# An antibody Fv against an Aliarcobacter butzleri nucleotidyltransferase domain-containing protein

This site on the Aliarcobacter butzleri nucleotidyltransferase domain-containing protein poses a mixed chemical problem. Its helices expose aromatic and aliphatic side chains among amides, glutamates and lysines, so a binder must cover a greasy surface while satisfying the polar groups around it.

Target sequence: MNPTIDTLIKNIQLFQLFTEVYLFGSVVQNKEFPNDIDLLLVYDKYSSEIQSEKDYIYSFLKKILNLHVDLTILSQEELLETKLLVKIGNFERLK

Starting Fv: VH: EVQLVESGGGLIQPGGSLRLSCAASGLSIRTNYMHWVRQAPGKGLEWVSVLRTDGKANYADSVKGRFTISRNNSKNTLYLQMNSLRAEDTAIYYCARSRLNFFDSWGQGTLVTVSS VL: DIQMTQSPSSVSASVGDRVTITCRASQGIDYELAWYQQKPGKAPQLLIYASDLLHSGVPPRFSGSGSGTDFTLTITSLQPEDFASYYCQQSYDSRPLTFGGGTKVEIK

Predicted structure:
Amino acid sequence: MNPTIDTLIKNIQLFQLFTEVYLFGSVVQNKEFPNDIDLLLVYDKYSSEIQSEKDYIYSFLKKILNLHVDLTILSQEELLETKLLVKIGNFERLK
Amino acid sequence: EVQLVESGGGLIQPGGSLRLSCAASGLSIRTNYMHWVRQAPGKGLEWVSVLRTDGKANYADSVKGRFTISRNNSKNTLYLQMNSLRAEDTAIYYCARSRLNFFDSWGQGTLVTVSS
Amino acid sequence: DIQMTQSPSSVSASVGDRVTITCRASQGIDYELAWYQQKPGKAPQLLIYASDLLHSGVPPRFSGSGSGTDFTLTITSLQPEDFASYYCQQSYDSRPLTFGGGTKVEIK
Repeated sequence: MNPTIDTLIKNIQLFQLFTEVYLFGSVVQNKEFPNDIDLLLVYDKYSSEIQSEKDYIYSFLKKILNLHVDLTILSQEELLETKLLVKIGNFERLK
Repeated sequence: EVQLVESGGGLIQPGGSLRLSCAASGLSIRTNYMHWVRQAPGKGLEWVSVLRTDGKANYADSVKGRFTISRNNSKNTLYLQMNSLRAEDTAIYYCARSRLNFFDSWGQGTLVTVSS
Repeated sequence: DIQMTQSPSSVSASVGDRVTITCRASQGIDYELAWYQQKPGKAPQLLIYASDLLHSGVPPRFSGSGSGTDFTLTITSLQPEDFASYYCQQSYDSRPLTFGGGTKVEIK
């Protein structure tokens, strides 16, 4: 895996408010020319900064990766309740 | 609203020690990269130290071995222990939060004067 | 260490003027540059990160440009509240993070 994952790992501090970060979608499914980056961001304790942090992450990643970025944000409780990782299937845990 | 409030500055003789505090609200010291940045009177900004979320610290060469950055997560407070102070350590010391090595939240600073 | 060279060291301008401040890095830093505004007796405040991304709440008269070694901050219509010192900062290498020497903008 490829410059996209390396760039995300280099910039892992971007996700400092989140306890878990998962990459999924076309980048993980080994599609040749992915158009999108799909990230699942999981927080432990809600804070009012979560929305402004989402905006920061979106703006920065769009600039450095030049790809459409889809961010899904859940609490750890919501992650377990929805079973979203099971539904996604193929993912890579970055943090 | 993020607020960072520094305290503990003052007048100290060369060779002395001070501990600076930075009380935070609106963000968690535990989950953020926290820094000290200083500014000598009439001079520019100089990075001093970072405490990373994993608890590891880095220091500018000019303070390495003399200064120690630390935190108390239950009090949501960052500290800078300054030992063996020198005249060139005279500055306003700011507490700051970084995102990707740039500083989007700053305290108002606390003045440290090192003088005989 | 990455040295950041800012120019000019000061500028006098009138309300409504366009002001341009430059910052030069001693090595390539891609787009990893921030700009700060510091009013007298106050802490710095972030204006721009990643060379050209405006921090939340910053007026659109501020803009940044550049990549590699040469960067520019532009204020397109100077206002009385823009009297301040401005600093660039490279965010590329954290051992150590370094700032430019500053530019004082004075309102005539």

HC and LC mark the binder's heavy- and light-chain residues, and unprefixed residues belong to the target. Numbering is sequential along each chain. All structures and binding effects here are computed and would need experiments to confirm them. Each mutant is made from, and compared with, the working design, meaning the best so far.

## CDR-H3 and the hydrophobic patch

The first mutant combines HC L100->A and HC D104->S. The leucine lies against N11, Q13, L14 and F60, while the aspartate only grazes Y56. Predicted call: enhances binding. This becomes the working design.

HC A100 keeps only F60, and HC S104 has no stable contact. HC N101 gains a hydrogen bond to Q13 and HC F102 reaches F60, although some light-chain contacts with K63 and I64 disappear. Less bulk may let the loop settle differently, but neither replacement can be credited alone.

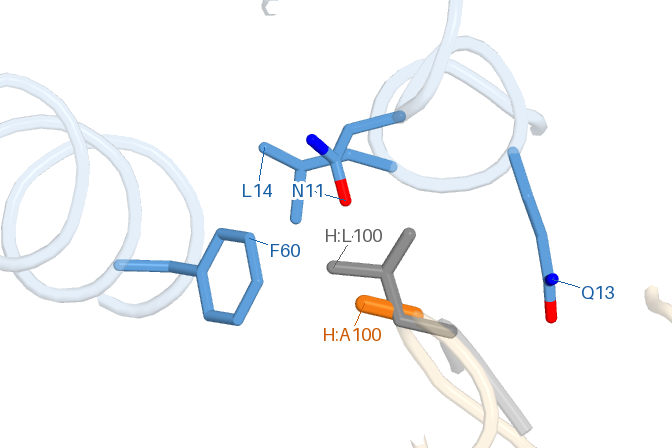
HC L100->A beside target N11, Q13, L14 and F60, with the old side chain gray, the new one orange and target residues blue. Throughout, dashed lines are the polar contacts of just the one model drawn; only those that persist from model to model count as bonds in the text.

## CDR-H1 and the CDR-L2 region

Consider HC T31->K, at a threonine that brushes Q16 and L17. It makes no clear difference to predicted binding and is not kept. The lysine skims the same residues plus K45, probably too loosely to matter.

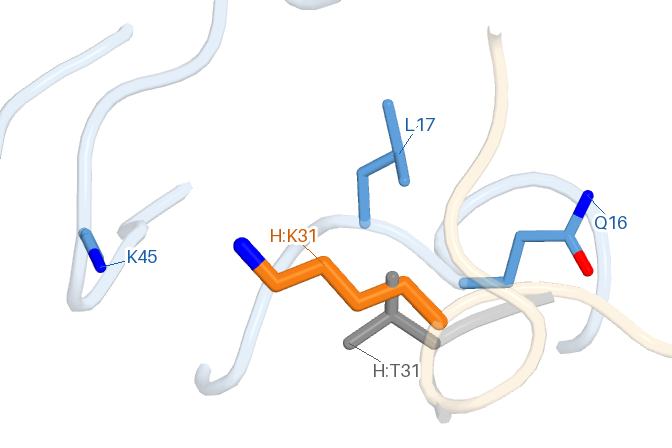
HC T31->K near target Q16, L17 and K45.

LC A50->M and LC D52->S change an alanine resting on F60 and an aspartate salt-bridged to K63. With both in place, modelled binding is weaker, so the working design stands.

The methionine reaches F60, K63 and I64, and the serine hydrogen-bonds to K63. However, HC S98 loses its hydrogen bond to Q13, and Y56 loses both HC F102 and its hydrogen bond with LC H55. The missing charge pair, or displacement by the larger side chain, could outweigh the added packing.

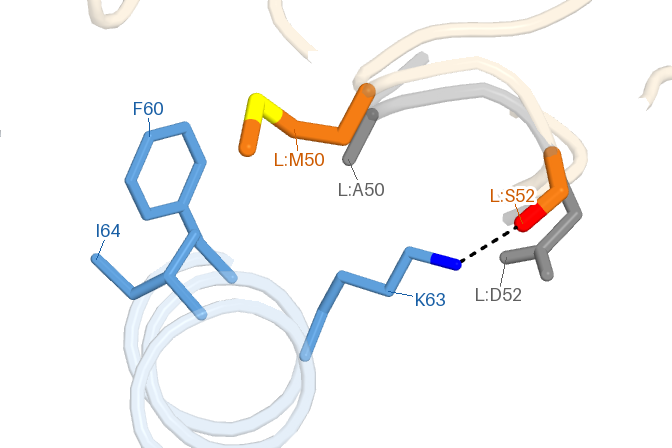
LC A50->M and LC D52->S with target F60, K63 and I64.

Next come LC Y49->V and LC L53->Y. The framework tyrosine covers Y56 and F60, and the leucine meets S59 and K63. Predicted call: greatly reduces binding. The pair is dropped.

The mutant cannot be placed reliably on the target, so its contacts are unknown. Lost aromatic packing and crowding by the new tyrosine are both plausible causes.

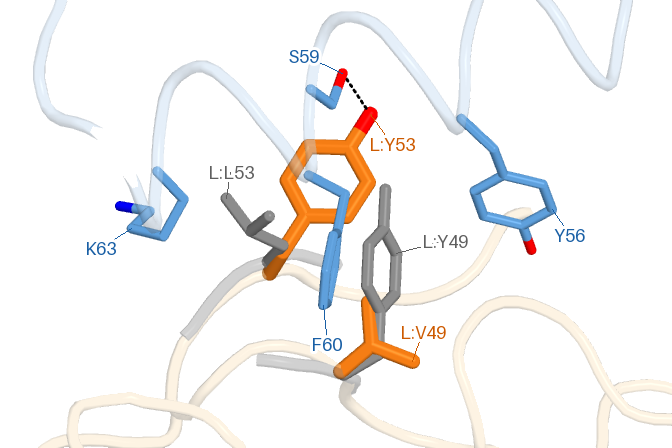
LC Y49->V and LC L53->Y with target Y56, S59, F60 and K63.

## Around target Y56 and the rim

Take HC R99->K with HC F102->Y. The arginine pairs with E53 and lies along Y56, while the phenylalanine touches Y56 and F60. Together the replacements badly hurt predicted binding and are discarded.

No dependable bound structure emerges to explain this. Both changes look conservative, but lysine has a different hydrogen-bonding geometry, and tyrosine adds a hydroxyl that may be hard to bury.

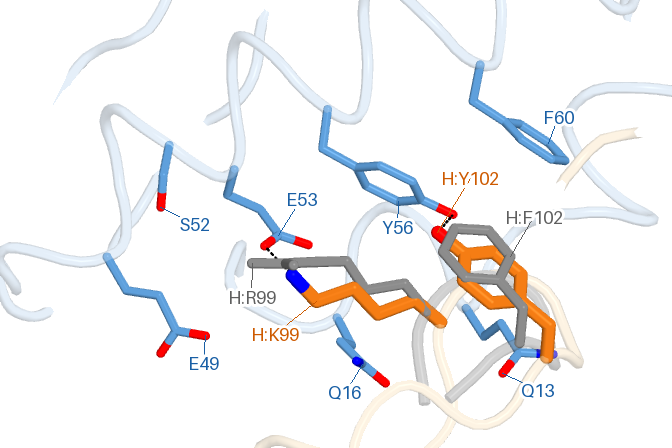
HC R99->K and HC F102->Y with target E49, E53, Y56 and F60.

HC T31->S and LC H55->D alter the threonine near Q16 and L17 and a histidine that both leans on and hydrogen-bonds to Y56. With these in place, computed binding is stronger, and both join the working design.

The serine remains peripheral, while the aspartate keeps the hydrogen bond. A carboxylate may be a better acceptor for the tyrosine hydroxyl, though the two replacements' effects are not separated.

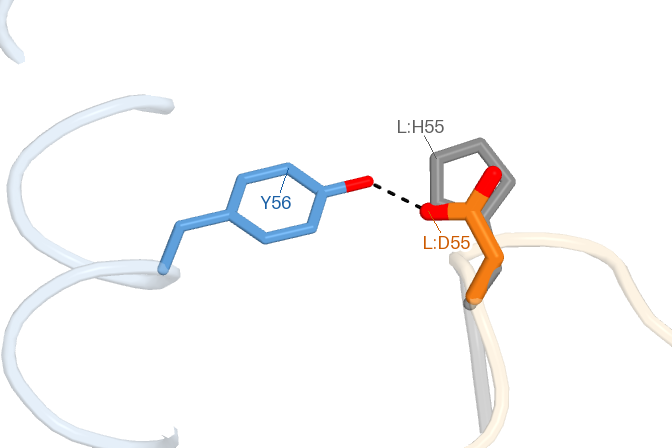
LC H55->D beside target Y56.

HC S31->R replaces that serine, which scarcely reaches Q16 and L17. Predicted call: binding is about unchanged. Serine stays.

The arginine hydrogen-bonds to the L17 backbone and forms a salt bridge with D44. The cost of desolvating and ordering a long side chain at the rim may cancel those gains.

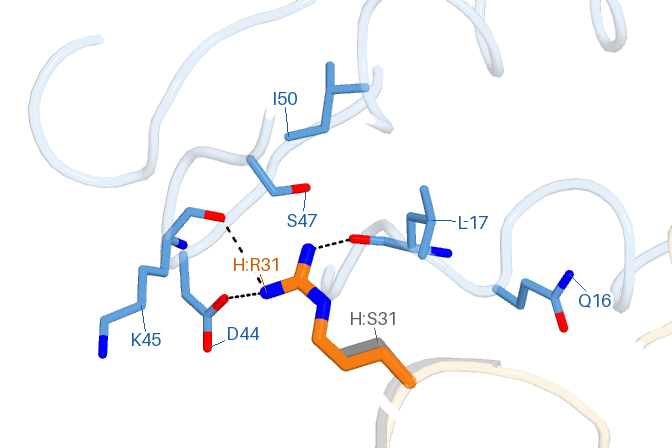
HC S31->R with target Q16, L17, D44 and K45.

Now consider HC R99->K with LC Y92->E. The arginine contacts E53 and Y56, and the tyrosine rests against K10 and bonds to it through its backbone. The pair hurts modelled binding and is set aside.

Lysine preserves the arginine's contacts, and the glutamate forms a salt bridge with K10. But LC E32 loses its own bridge to K10, and HC N101 loses a backbone hydrogen bond to Q13. The new charge pair may merely displace an existing one.

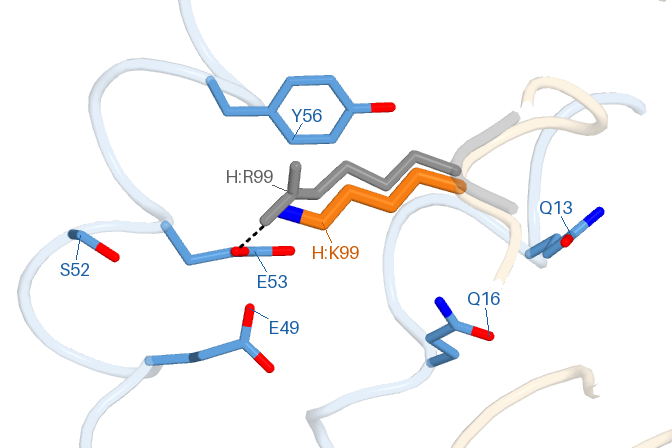
HC R99->K among target Q13, E49, E53 and Y56.

HC R99->T, on its own, removes the arginine that pairs with E53 and flanks Y56. With threonine in place, predicted binding is far stronger, and this becomes the working design.

Threonine hydrogen-bonds to E53 and still touches Y56. HC R97 switches its salt bridge from E49 to E53, HC S98 gains a backbone hydrogen bond to Q13, and HC A100 reaches L14, although HC N32 lets go of Q16. A short polar residue seems to seat the loop better while a neighbour takes over the charge pairing.

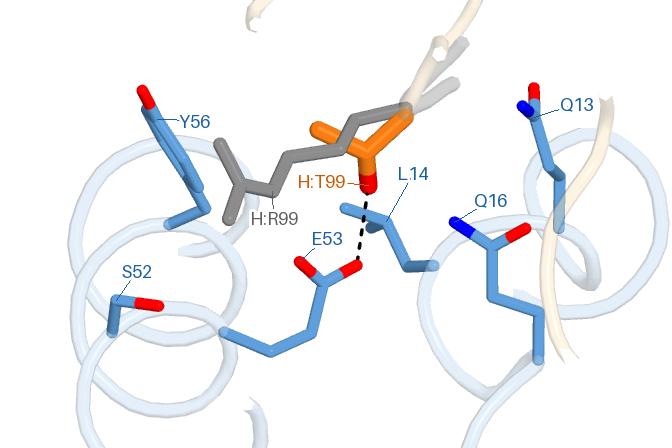
HC R99->T with target Q13, L14, E53 and Y56.

## The loops facing target Q13

The next mutant carries HC L27->R and HC S98->L. The original leucine touches E49, while the serine hydrogen-bonds to Q13 through its side chain and to Q13 and Q16 through its backbone. Predicted call: greatly reduces binding. Neither is kept.

The arginine gains bonds to S48 and E49, and HC N101 to N11 and Q13. Yet HC L98 retains only the Q16 bond, HC A100 loses Q13 and L14, and HC T99 loses its bond to E53. Leucine probably disturbs a polar network that the new contacts cannot replace.

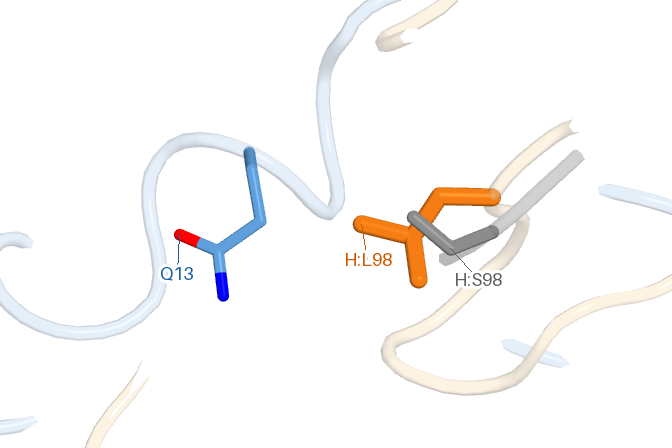
HC S98->L beside target Q13.

Turn to HC A100->L with LC A50->I. Both alanines touch F60, and the heavy-chain one also meets L14 and makes a backbone hydrogen bond to Q13. The pair sharply hurts computed binding and is dropped.

The leucine still covers L14 and F60, and the isoleucine adds K63 contacts. However, HC residues 98, 100 and 101 all lose their backbone bonds to Q13. Extra bulk near F60 may prop the interface open, consistent with the earlier mutants at both positions.

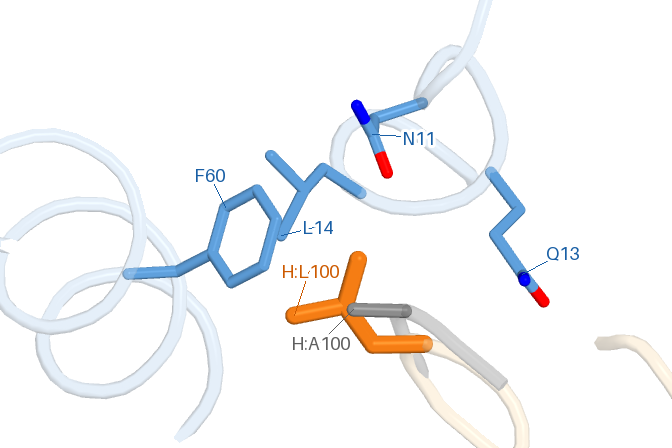
HC A100->L with target N11, Q13, L14 and F60.

HC S28->L and HC S98->G replace, respectively, a serine grazing E49 and the serine bonded to Q13 and Q16. With these in place, modelled binding is weaker, so both serines stay.

The leucine remains marginal. Glycine keeps the Q16 bond but not those to Q13, and the bonds from HC T99 to E53 and HC A100 to Q13 vanish again. Similar losses with larger and smaller residues suggest that the HC S98 hydroxyl helps organize the loop.

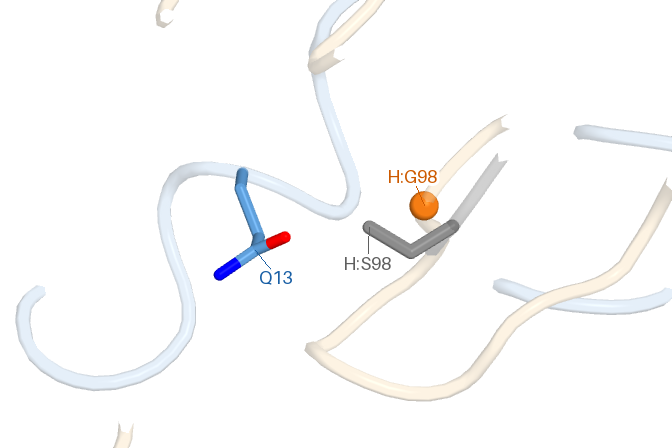
HC S98->G beside target Q13.

HC Y33->R and HC F102->I exchange two aromatics. The tyrosine lies against Q13 with a backbone bond to Q16, and the phenylalanine contacts Y56. Predicted call: greatly reduces binding. The working design stands.

Arginine keeps the tyrosine's contacts, but isoleucine finds no lasting partner, and HC S98 and HC A100 lose their hydrogen bonds to Q13. Either ring may help support the loop's bound shape.

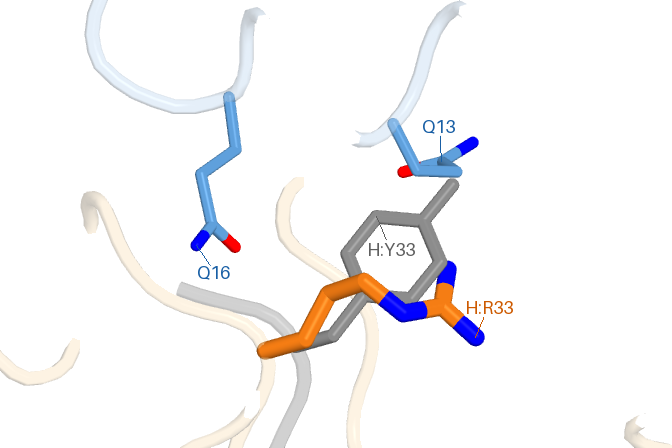
HC Y33->R with target Q13 and Q16.

## Along the helix from target E53 to K63

Consider HC Y33->N with HC R97->S, replacing the tyrosine at Q13 and Q16 and the arginine paired with E53. They severely hurt predicted binding and are not kept. The bound arrangement is too uncertain to read, though lost packing and lost charge could both contribute.

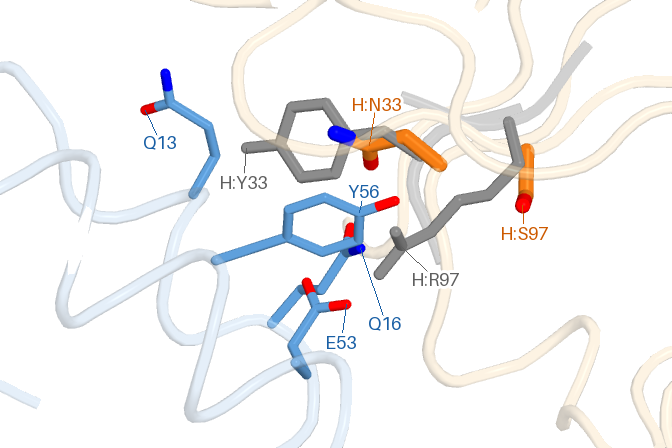
HC Y33->N and HC R97->S with target Q13, Q16, E53 and Y56.

LC L53->V shortens the side chain lying against S59 and K63. With valine in place, expected binding is about the same, so leucine stays.

Valine keeps only K63. New packing by LC Y49 on F60, LC A50 on K63 and LC Y92 on K10 may compensate.

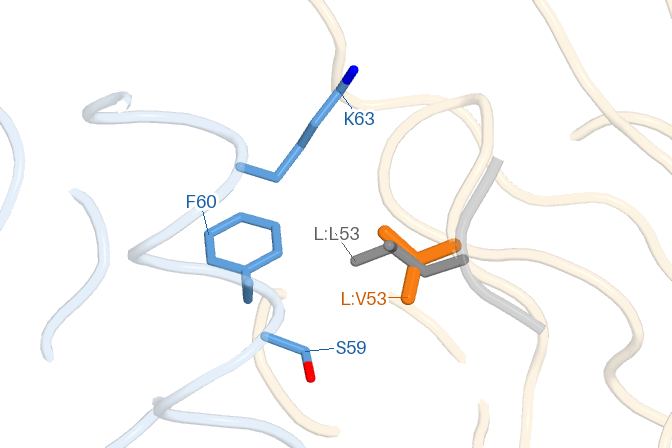
LC L53->V with target S59, F60 and K63.

HC R97->G alone removes the side chain salt-bridged to E53. Predicted call: greatly reduces binding. Arginine stays.

No trustworthy complex results. This single replacement shows that the prediction depends on the position, although glycine's flexibility may matter alongside the lost charge.

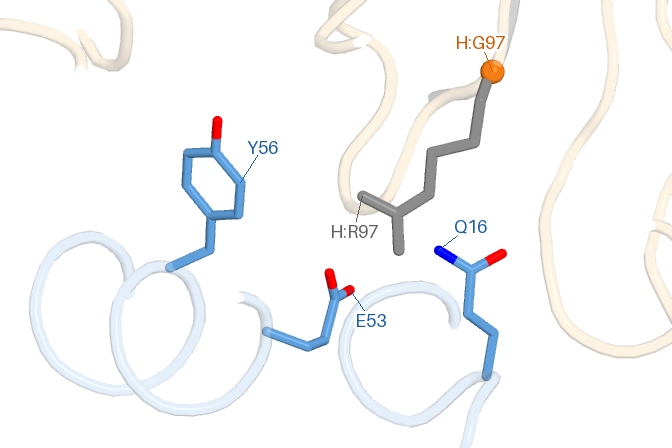
HC R97->G, laid onto the working design's pose, with target Q16, E53 and Y56.

## The whole interface

The best design overall is the one reached with HC R99->T, which also carries HC T31->S, HC L100->A, HC D104->S and LC H55->D. It is predicted to bind far better than the start, with a confidently modelled interface.

Final Fv: VH: EVQLVESGGGLIQPGGSLRLSCAASGLSIRSNYMHWVRQAPGKGLEWVSVLRTDGKANYADSVKGRFTISRNNSKNTLYLQMNSLRAEDTAIYYCARSTANFFSSWGQGTLVTVSS VL: DIQMTQSPSSVSASVGDRVTITCRASQGIDYELAWYQQKPGKAPQLLIYASDLLDSGVPPRFSGSGSGTDFTLTITSLQPEDFASYYCQQSYDSRPLTFGGGTKVEIK

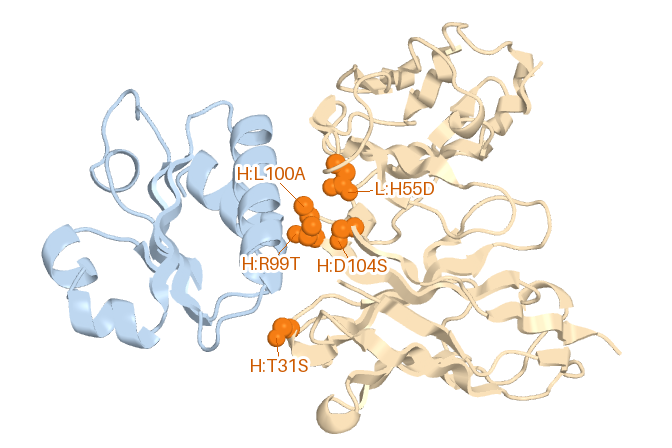
The final complex, with the target pale blue, the binder pale orange and side chains that differ from the start as orange spheres.

The predictions favor a compact CDR-H3 that hydrogen-bonds to Q13 and Q16, largely through its backbone. That means serine at HC 98, threonine at HC 99 facing E53 and Y56, and alanine at HC 100 over L14 and F60, with HC R97 supplying the charge for E53. Only the HC 97 and HC 99 preferences are isolated by single replacements; the others are inferred from pairs.

Around this core, the favored designs keep aromatic HC Y33 against Q13, HC F102 and LC Y49 against Y56, and small LC A50 against F60. Acidic LC E32, LC D52 and LC D55 meet K10, K63 and Y56, respectively. HC 31 tolerates varied polar residues, and LC 53 accepts leucine or valine. The predictions argue against adding bulk near F60, removing HC R97 or the aromatic rings, and gaining rim contacts at the expense of the Q13 network.